# Shaping a minibinder against a Paenibacillus sugar phosphate isomerase/epimerase

The binder covers the target's N-terminal strand, another strand near its C-terminus, and the helices flanking them. The target is a sugar phosphate isomerase/epimerase from Paenibacillus, possibly just one domain of it, and the binder has 66 residues. All structures and outcomes here come from computation, not measurement.

Target: MAFIRRFSADSHTGSRGLHPQTARSGKEREEALRCVEREVRTAAEYGADYILFHYPFVPIFPLETKHVYSNMPKPGERYEADQIDAALFRDISLRLFNALCELQHRYGQHIVLEHDFWGEHEKLLTMMFREHPEIGLVVDTSRLDVSARAFHTVEPMRWLEDIAPYVYLVHYSNVRYEEDRFIHHLPVLPEHDEDDRFGDAYTYLAYLAQRNERFHVTFEHHASLIDRDLLLELYARTERLFKSSLEESAPA

Starting binder: MKKYSKVFQIFADGTVEEKYNEYPREIGRPVDVELSPEEIEKFRKLAEEHNFSSVVVVVEIDEDDE

Modelled complex:
């Protein structure tokens, strides 16, 4: 019999066409927030360690796309959130984070946000975490790398510098780029680090590890792509990274 | 001090994905555990009934009873 120690929930409120941040009407945003509250309450009732929402929240009716990540814009398109006036987007974002903090306090349920979309409002989004550091940030290394290559305005290392203190969890996997697509949920292997066909997931993790001593890591590679020996090597490499990062950040 | 863990992501549609670790800055050791069909159905139903896309379950085994 397996021992179950922890439980966490992933929510897709935005994937049902409700979006508390980028929906066009205040009524739709209010309905989306009611759905978020119900999910937070339920996660708390079941004793979840955290509830995860994808962030920024997906629009109520996202544009049809054929991207590998179905909610990413095509090359040359903008995220729907980027088409909202910056002052309005700031006001909506403040209301959202205040609501999430209130729900976290009211139900005693840790809320974490996985960053899916990089757009023109990144400084505003970073400020939300600075003002509400009790909300956890989840970084997916493959999504970050895909975004950095797809959009010239995404500077992954600068973004990581700004958000490192707020990272609660890293979804750790790599991506391989082919001529007309990419393949994700690959193991992060040393032979990939100097190969421009692969993402920079190890570099992102190493950068975060030097700046944050408390985040969790989930290895998200497909289990079928790795045998036990390779998994142990991957574990050992990551463990060495974390130990060396502690030595560099410790006072002498 | 070493923890043996395995992570399962159980989707409302019944898909189960195996993942690894989930400790603060600590790398556990791989463990060969499986969830029973009854446990999988329990978490799948929890996700479906409460509008979660998935639940993430961390299974740990204490090392001191080797």
């Amino acid at each position: 019999m397996a021992f179950i120690r922890r439980f966490s929930a992933d929510s897709h409120t935005g994937s049902r066409g409700l979006h508390p941040q980028t929906a066009r009407s205040g009524k739709e945003r209010e309905e989306a927030l009611r759905c978020v509250e119900r999910e937070v309450r339920t996660a708390a009732e079941y004793g979840a360690d955290y509830i995860l929402f994808h962030y920024p929240f997906v629009p109520i009716f996202p544009l049809e796309t054929k991207h590998v990540y179905s909610n990413m814009p095509k090359p040359g398109e903008r995220y729907e959130a980027d088409q909202i006036d910056a002052a309005l987007f700031r006001d909506i974002s403040l209301r959202l984070f205040n609501a999430l903090c209130e729900l976290q306090h009211r139900y005693g349920q840790h809320i974490v946000l996985e960053h899916d979309f990089w757009g023109e409002h990144e400084k505003l989004l970073t400020m939300m975490f600075r003002e509400h550091p009790e909300i956890g940030l989840v970084v997916d290394t493959s999504r970050l790398d895909v975004s950095a290559r797809a959009f010239h305005t995404v500077e992954p290392m600068r973004w990581l510098e700004d958000i490192a203190p707020y990272v609660y969890l890293v979804h750790y996997s790599n991506v391989r780029y082919e001529e007309d697509r990419f393949i994700h949920h690959l193991p992060v292997l040393p032979e990939h680090d100097e190969d421009d066909r692969f993402g920079d997931a190890y570099t992102y993790l190493a950068y975060l590890a030097q700046r944050n001593e408390r985040f969790h890591v989930t290895f998200e590679h497909h289990a079928s792509l790795i045998d036990r020996d390779l998994l142990l090597e991957l574990y050992a490499r990551t463990e060495r990274l974390f130990k060396s990062s502690l030595e560099e950040s410790a006072p002498a | 001090m070493k923890k043996y863990s395995k992570v399962f992501q159980i989707f409302a549609d019944g898909t189960v994905e195996e993942k690894y670790n989930e400790y603060p800055r600590e790398i556990g050791r791989p463990v060969d555990v499986e969830l029973s069909p009854e446990e999988i159905e329990k978490f799948r139903k929890l996700a479906e009934e409460h509008n979660f896309s998935s639940v993430v379950v961390v299974v740990e085994i204490d090392e001191d009873d080797e």

Each mutant is built on, and compared with, the best design so far, called the incumbent. Changes always refer to binder residues.

## Mutant 1

Q: Is it correct to say that F43L/V59A outperforms the incumbent?

A: Incorrect; it is predicted to underperform. Binder F43, in the helix, rests on target F7, and V59, in strand 4, on target F3. Leucine makes no steady contact and alanine only grazes the target. Lost hydrophobic packing is a plausible cause, though neither change is isolated.

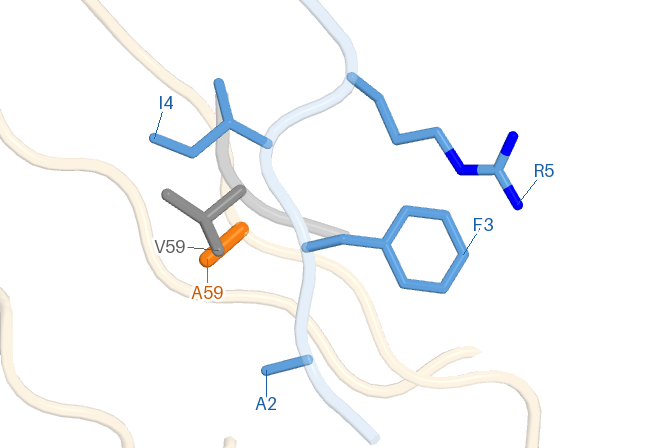
V59A beside target F3 and I4, with the old side chain gray, the new one orange and target residues blue. The close-ups each come from a single predicted structure, whose polar contacts are dashed; the text goes by what most predictions agree on, which may be fewer bonds.

## Mutant 2

Q: Does E18M/Y20M/V33T/V57R help or hurt?

A: It hurts predicted binding badly. Binder Y20, in strand 2, lies against target F219, H221, L231 and Y235, and V57 against target I4, while E18 and V33 contribute little. The mutant has no reliable pose. Losing the ring or putting a charge beside I4 could each be responsible.

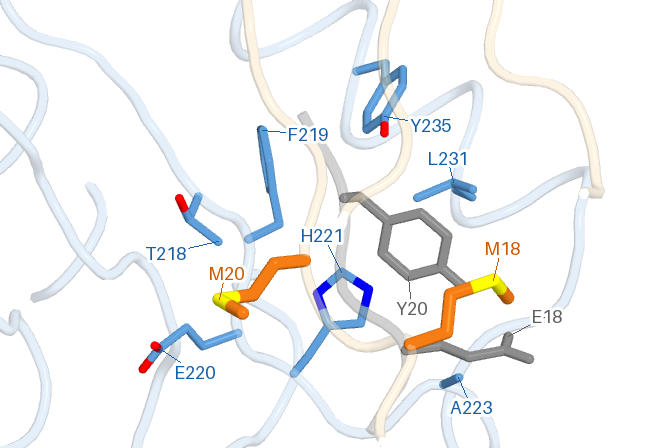
Y20M and E18M laid onto the earlier pose, near target F219, A223 and Y235.

## Mutant 3

Q: Before I order E22A/E34M/V59R/D62S, does it hurt binding?

A: Yes, predicted binding suffers. In binder strand 2, A22 keeps the backbone pairing with target V217 but loses glutamate's hydrogen bond and packing with target Y50. R59 still meets target F3, and positions 34 and 62 stay peripheral. The shortened side chain at 22 is one suspect.

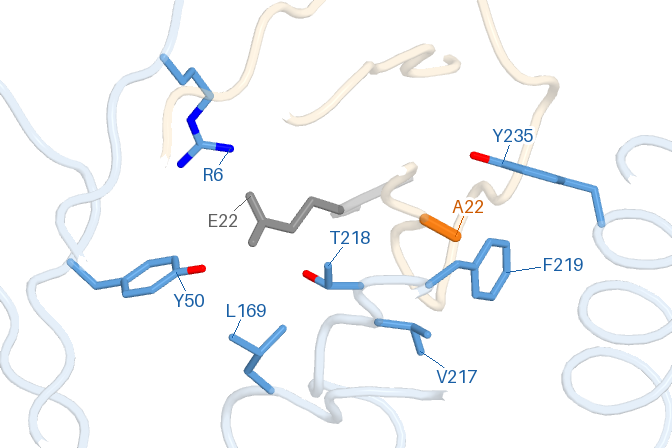
E22A among target R6, Y50 and V217.

## Mutant 4

Q: Does R25Q outperform the incumbent?

A: No, it is predicted to underperform. From a binder loop, R25 hydrogen-bonds to the backbone of target A209, N212 and F242 and packs against E213. With glutamine, the placement becomes uncertain. Arginine's reach and its several hydrogen-bond donors probably suit this site.

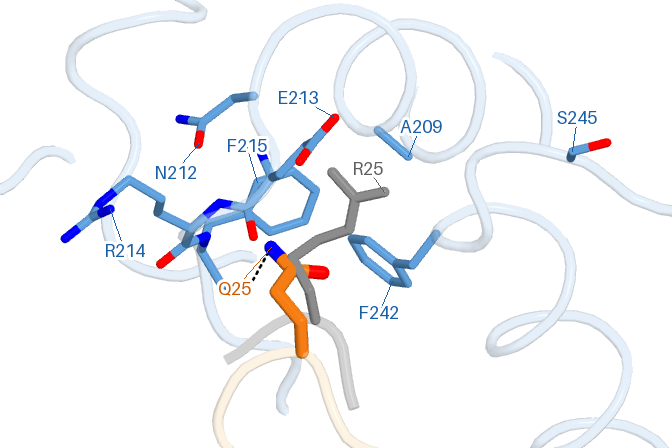
R25Q near target A209, N212, E213 and F242.

## Mutant 5

Q: Does F52T help or hurt?

A: It hurts greatly in the prediction. Binder F52, in the loop before strand 4, nestles among target A9, E39, T42 and A43. Threonine leaves no convincing pose, suggesting that a small polar side chain cannot fill the space the ring occupies.

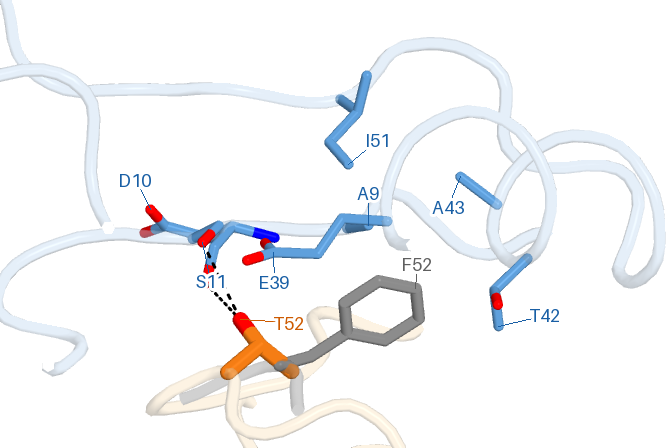
F52T amid target A9, E39, T42 and A43.

## Mutant 6

Q: Before R25E/S54H goes on the order sheet, does it hurt binding?

A: Yes, predicted binding suffers severely. Binder R25 lies against target E213, and S54, in strand 4, hydrogen-bonds to target D10. No dependable pose remains. Glutamate could be repelled by E213, and histidine could crowd the strand pairing.

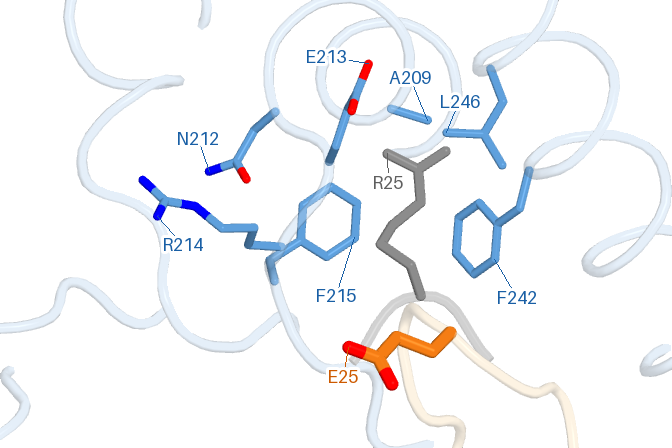
R25E laid onto the earlier pose, near target N212, E213 and F242.

## Mutant 7

Q: Is it correct that E18D/Y20A/P24Y/E34W beats the incumbent?

A: Incorrect; it is predicted to fall far behind. Binder Y20 loses the ring that covers target L231 and Y235, and loop residue P24, against target H216, loses its rigidity. E18 and E34 have little contact to lose. With the pose unresolved, blame cannot be assigned, though Y20 is again involved.

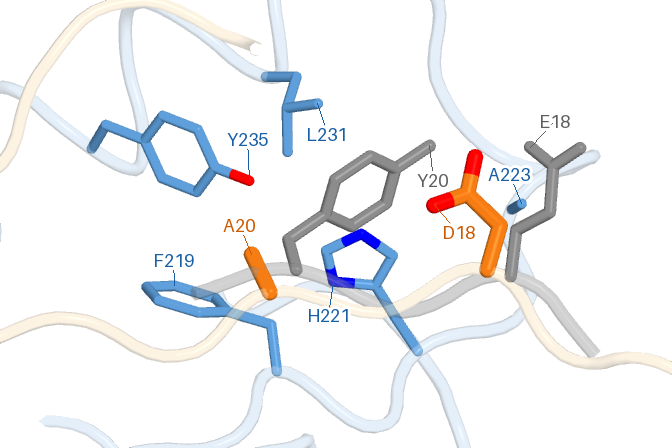
Y20A and E18D near target F219, A223, L231 and Y235.

## Mutant 8

Q: Does E18A/E22D/R25K/V33L help or hurt?

A: It is predicted to hurt substantially. The binder side chains that reach target Y50 (E22) and the target backbone around N212 (R25) both shorten, while the other changes are peripheral. The mutant cannot be placed with confidence. Keeping the charges is apparently not enough, perhaps because hydrogen-bond geometry matters too.

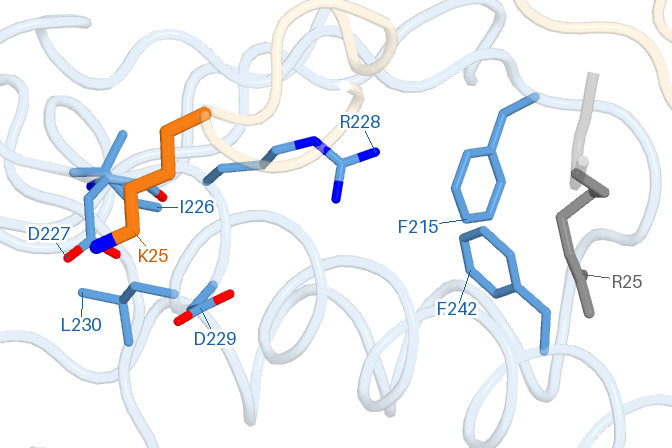
R25K laid onto the earlier pose, with target F215, F242 and I226 to L230.

## Mutant 9

Q: Before I order E34A/D62E, does it hurt binding?

A: No, the prediction is essentially neutral. Neither binder position holds the target steadily, and E62 merely brushes target M1 and A2. Elsewhere, hydrogen bonds from binder Q9 and S54 to target D10 disappear, as does F43's contact with target F7, so these may be dispensable. The incumbent stays.

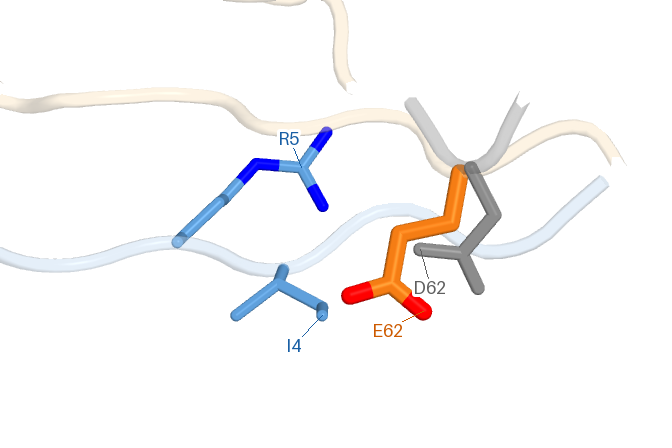
D62E with target I4 and R5.

## Mutant 10

Q: Does G28A/F43M/F52P/V58A outperform the incumbent?

A: No, it is predicted to be far weaker. Binder G28 only skims target Y235, but F43, F52 and V58 pack against target F7, the pocket by A9, and R6, respectively. No trustworthy pose emerges. Losing the F52 ring fits mutant 5, and proline also constrains the backbone, but the other changes may contribute.

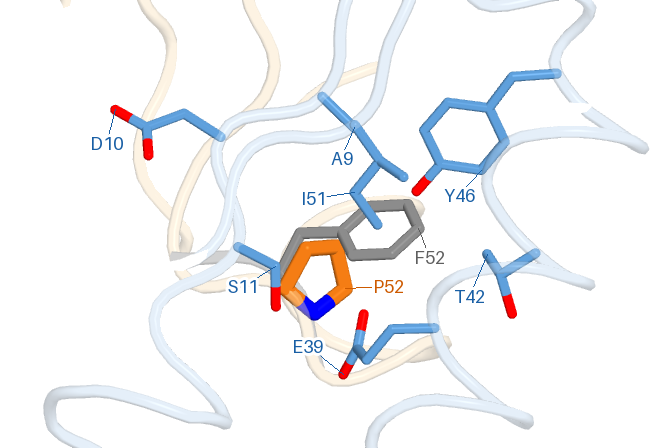
F52P near target A9, E39, T42 and Y46.

## Mutant 11

Q: Does E22D/R25Y/I27K/E39R help or hurt?

A: It hurts, according to the prediction. Binder D22 retains only the backbone pairing with target V217. Y25 packs against target T238, E239 and F242 but lacks arginine's hydrogen bonds. K27 abandons the patch around target F219 and Y235 that isoleucine fills, and binder R39 just grazes target I4. The new tyrosine packing seems not to repay these losses.

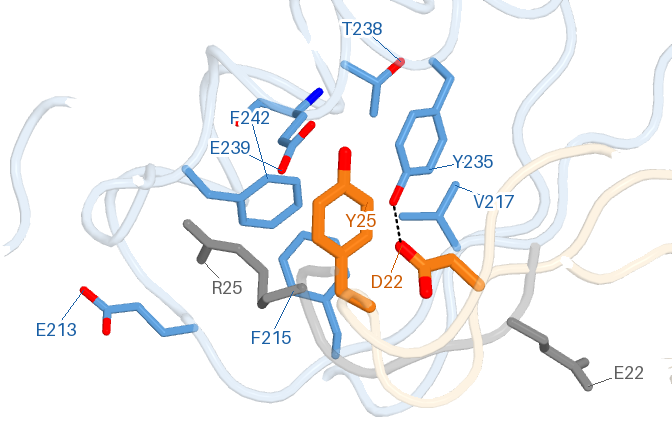
R25Y and E22D near target V217, T238, E239 and F242.

## Mutant 12

Q: Before I put V59Y on the order sheet, does it hurt binding?

A: Yes, predicted binding suffers. Binder V59 packs against target F3, whereas tyrosine turns to target R5 and hydrogen-bonds to it. Contacts elsewhere also shuffle. With alanine and arginine appearing in weaker mutants too, compact, strand-favoring valine may simply fit best.

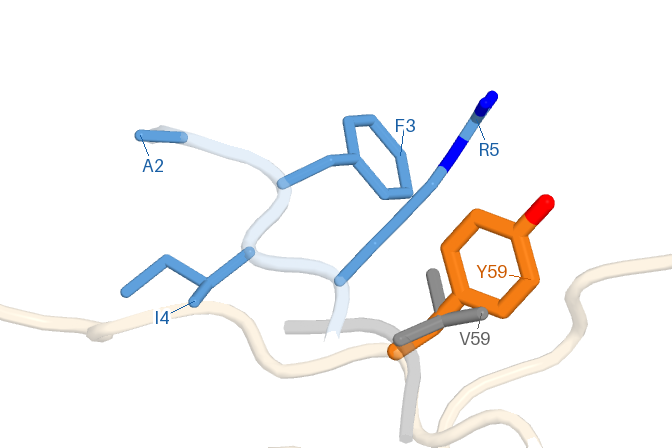
V59Y beside target F3 and R5.

## Mutant 13

Q: Is it correct to say that K19E/V33R/H50N/N51G outperforms the incumbent?

A: Incorrect; it is predicted to underperform. Binder K19 forms a salt bridge with target E220, H50 rests on target T42 and Y46, and N51 hydrogen-bonds to target R16 and E39; V33 has no steady partner. The new pose is uncertain. Repulsion from E220 is one possible cost among several.

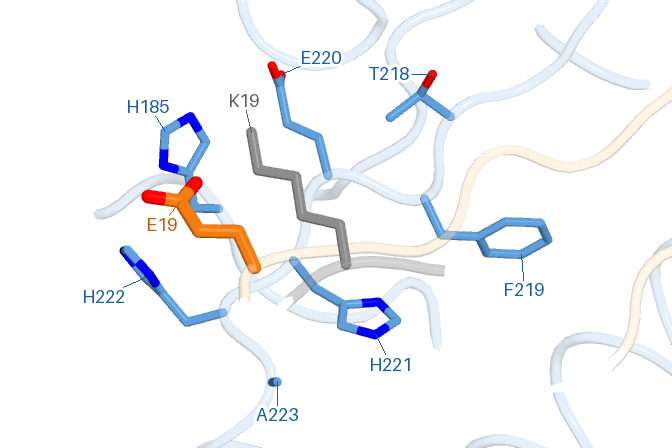
K19E near target T218, E220 and H221.

## Mutant 14

Q: Does V57M help or hurt?

A: It helps predicted binding. In binder strand 4, valine touches target I4, while methionine packs along target R5. A long, flexible, uncharged side chain may better cover the aliphatic stem of that arginine. This mutant becomes the incumbent.

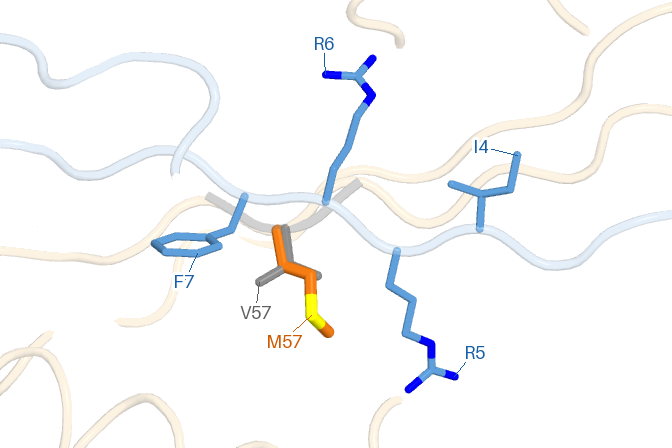
V57M alongside target I4, R5, R6 and F7.

## Mutant 15

Q: Before I order N21R, does it hurt binding?

A: Yes, predicted binding suffers heavily. Binder N21, in strand 2, hydrogen-bonds to the backbone of target V217 and packs on F219. Arginine bonds to target Y50 and T218 instead, while binder E22 loses its bonds to target Y50 and R6. The neighbors may be competing for Y50.

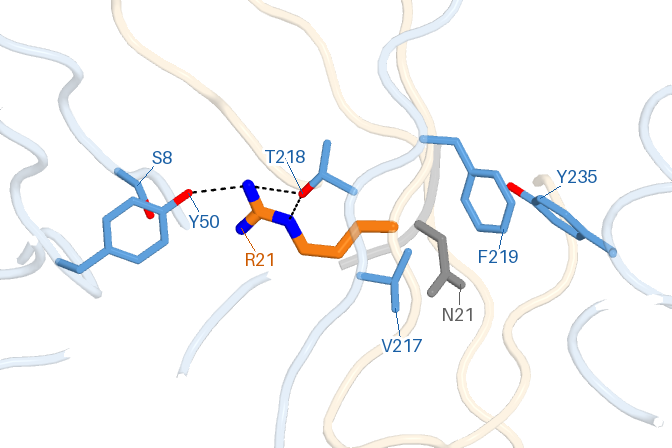
N21R near target Y50, V217, T218 and F219.

## Mutant 16

Q: Is it correct that N21R/E22I/I27N/V56T outperforms the incumbent?

A: Correct; it is predicted to outperform it. Binder R21 again bonds to target Y50 and T218. I22 keeps the backbone pairing with target V217 and now packs against F219, Y235, T238 and E239, largely the patch that binder I27 vacates on becoming asparagine. T56 preserves the pairing with target S8.

Since N21R alone is predicted to be harmful, its context matters. Plausibly, I22 takes over the hydrophobic role and leaves Y50 to the arginine, though no mutant tests this separately. All four changes join V57M in the incumbent.

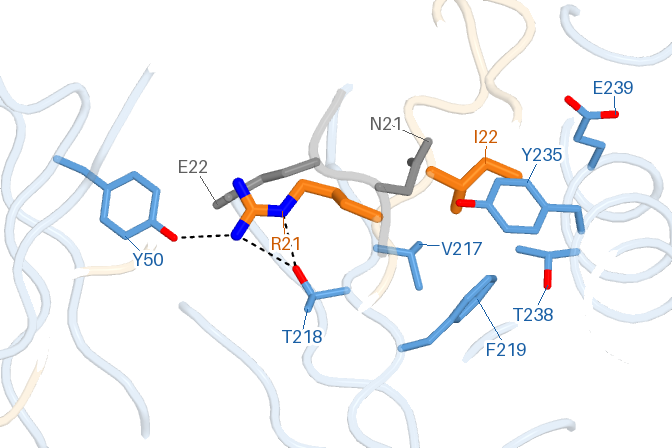
E22I and N21R near target Y50, F219 and Y235, with the old binder laid onto the new pose.

## Mutant 17

Q: Does L35F/E39Q/E60A/D62K help or hurt?

A: It hurts predicted binding sharply. In this incumbent, binder E39 forms a salt bridge with target R5, and E60 pairs with the backbone of target I4. Both interactions vanish, along with M57's packing on R5. Positions 35 and 62 have little contact before or after. Removing acids and adding lysine probably suits this arginine-bearing strand poorly.

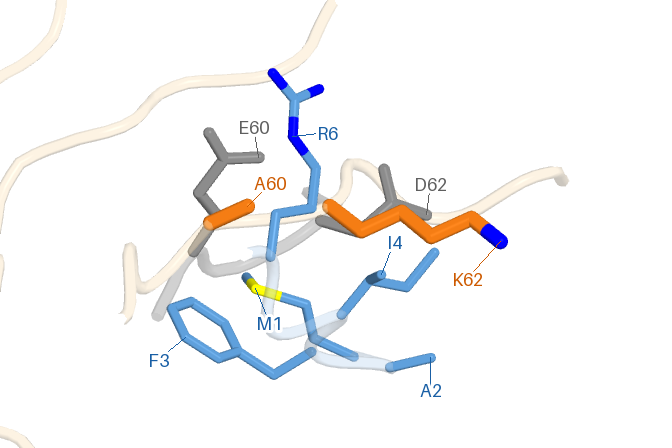
E60A and D62K beside target F3, I4 and R6.

## Mutant 18

Q: Before F43Y/E63M goes on the order sheet, does it hurt binding?

A: No, it is actually predicted to help. Neither binder position, 43 in the helix or 63 in strand 4, touches the target steadily before or after. Binder V31 gains packing on target F3, but the contacts do not explain how the changes produce the gain. Both are kept.

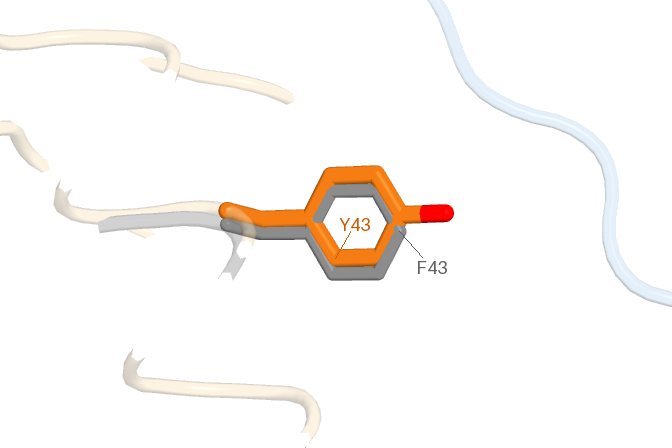
F43Y, with no target residue close enough to be drawn.

## The best design

Mutant 18 is the best overall, carrying N21R/E22I/I27N/F43Y/V56T/V57M/E63M. It is predicted to bind far better than the starting design, with a confidently modelled interface.

Final binder: MKKYSKVFQIFADGTVEEKYRIYPRENGRPVDVELSPEEIEKYRKLAEEHNFSSVTMVVEIDMDDE

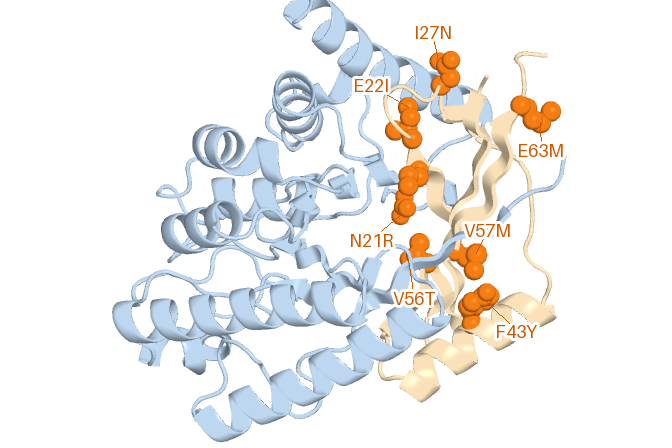
The final complex, with the target pale blue, the binder pale orange and side chains that differ from the start as orange spheres.

## What this target wants

The predictions favor a binder that pairs backbones at two sites: strand 2 with target V217 and F219, and strand 4 with the target's I4 to D10 stretch.

Around the first site, they favor aromatic binder Y20 against target L231 and Y235, and a hydrophobic side chain on the F219/Y235/T238 patch, supplied first by binder I27 and finally by I22. Binder R25 is preferred by target E213, and K19 complements target E220. Arginine at 21 is favored only together with its companion changes.

Around the second, they favor binder F52 in the pocket by target A9 and A43, M57 along target R5 and F7, and compact V59 on target F3. Acidic binder E39 and E60 complement target R5 and R6.

The predictions argue against shrinking F52, replacing R25, enlarging V59 to tyrosine, or introducing N21R alone. On weaker evidence from combined changes, they also discourage removing the Y20 ring, placing acids opposite target E213 or E220, and stripping the acids that face the target's N-terminal arginines.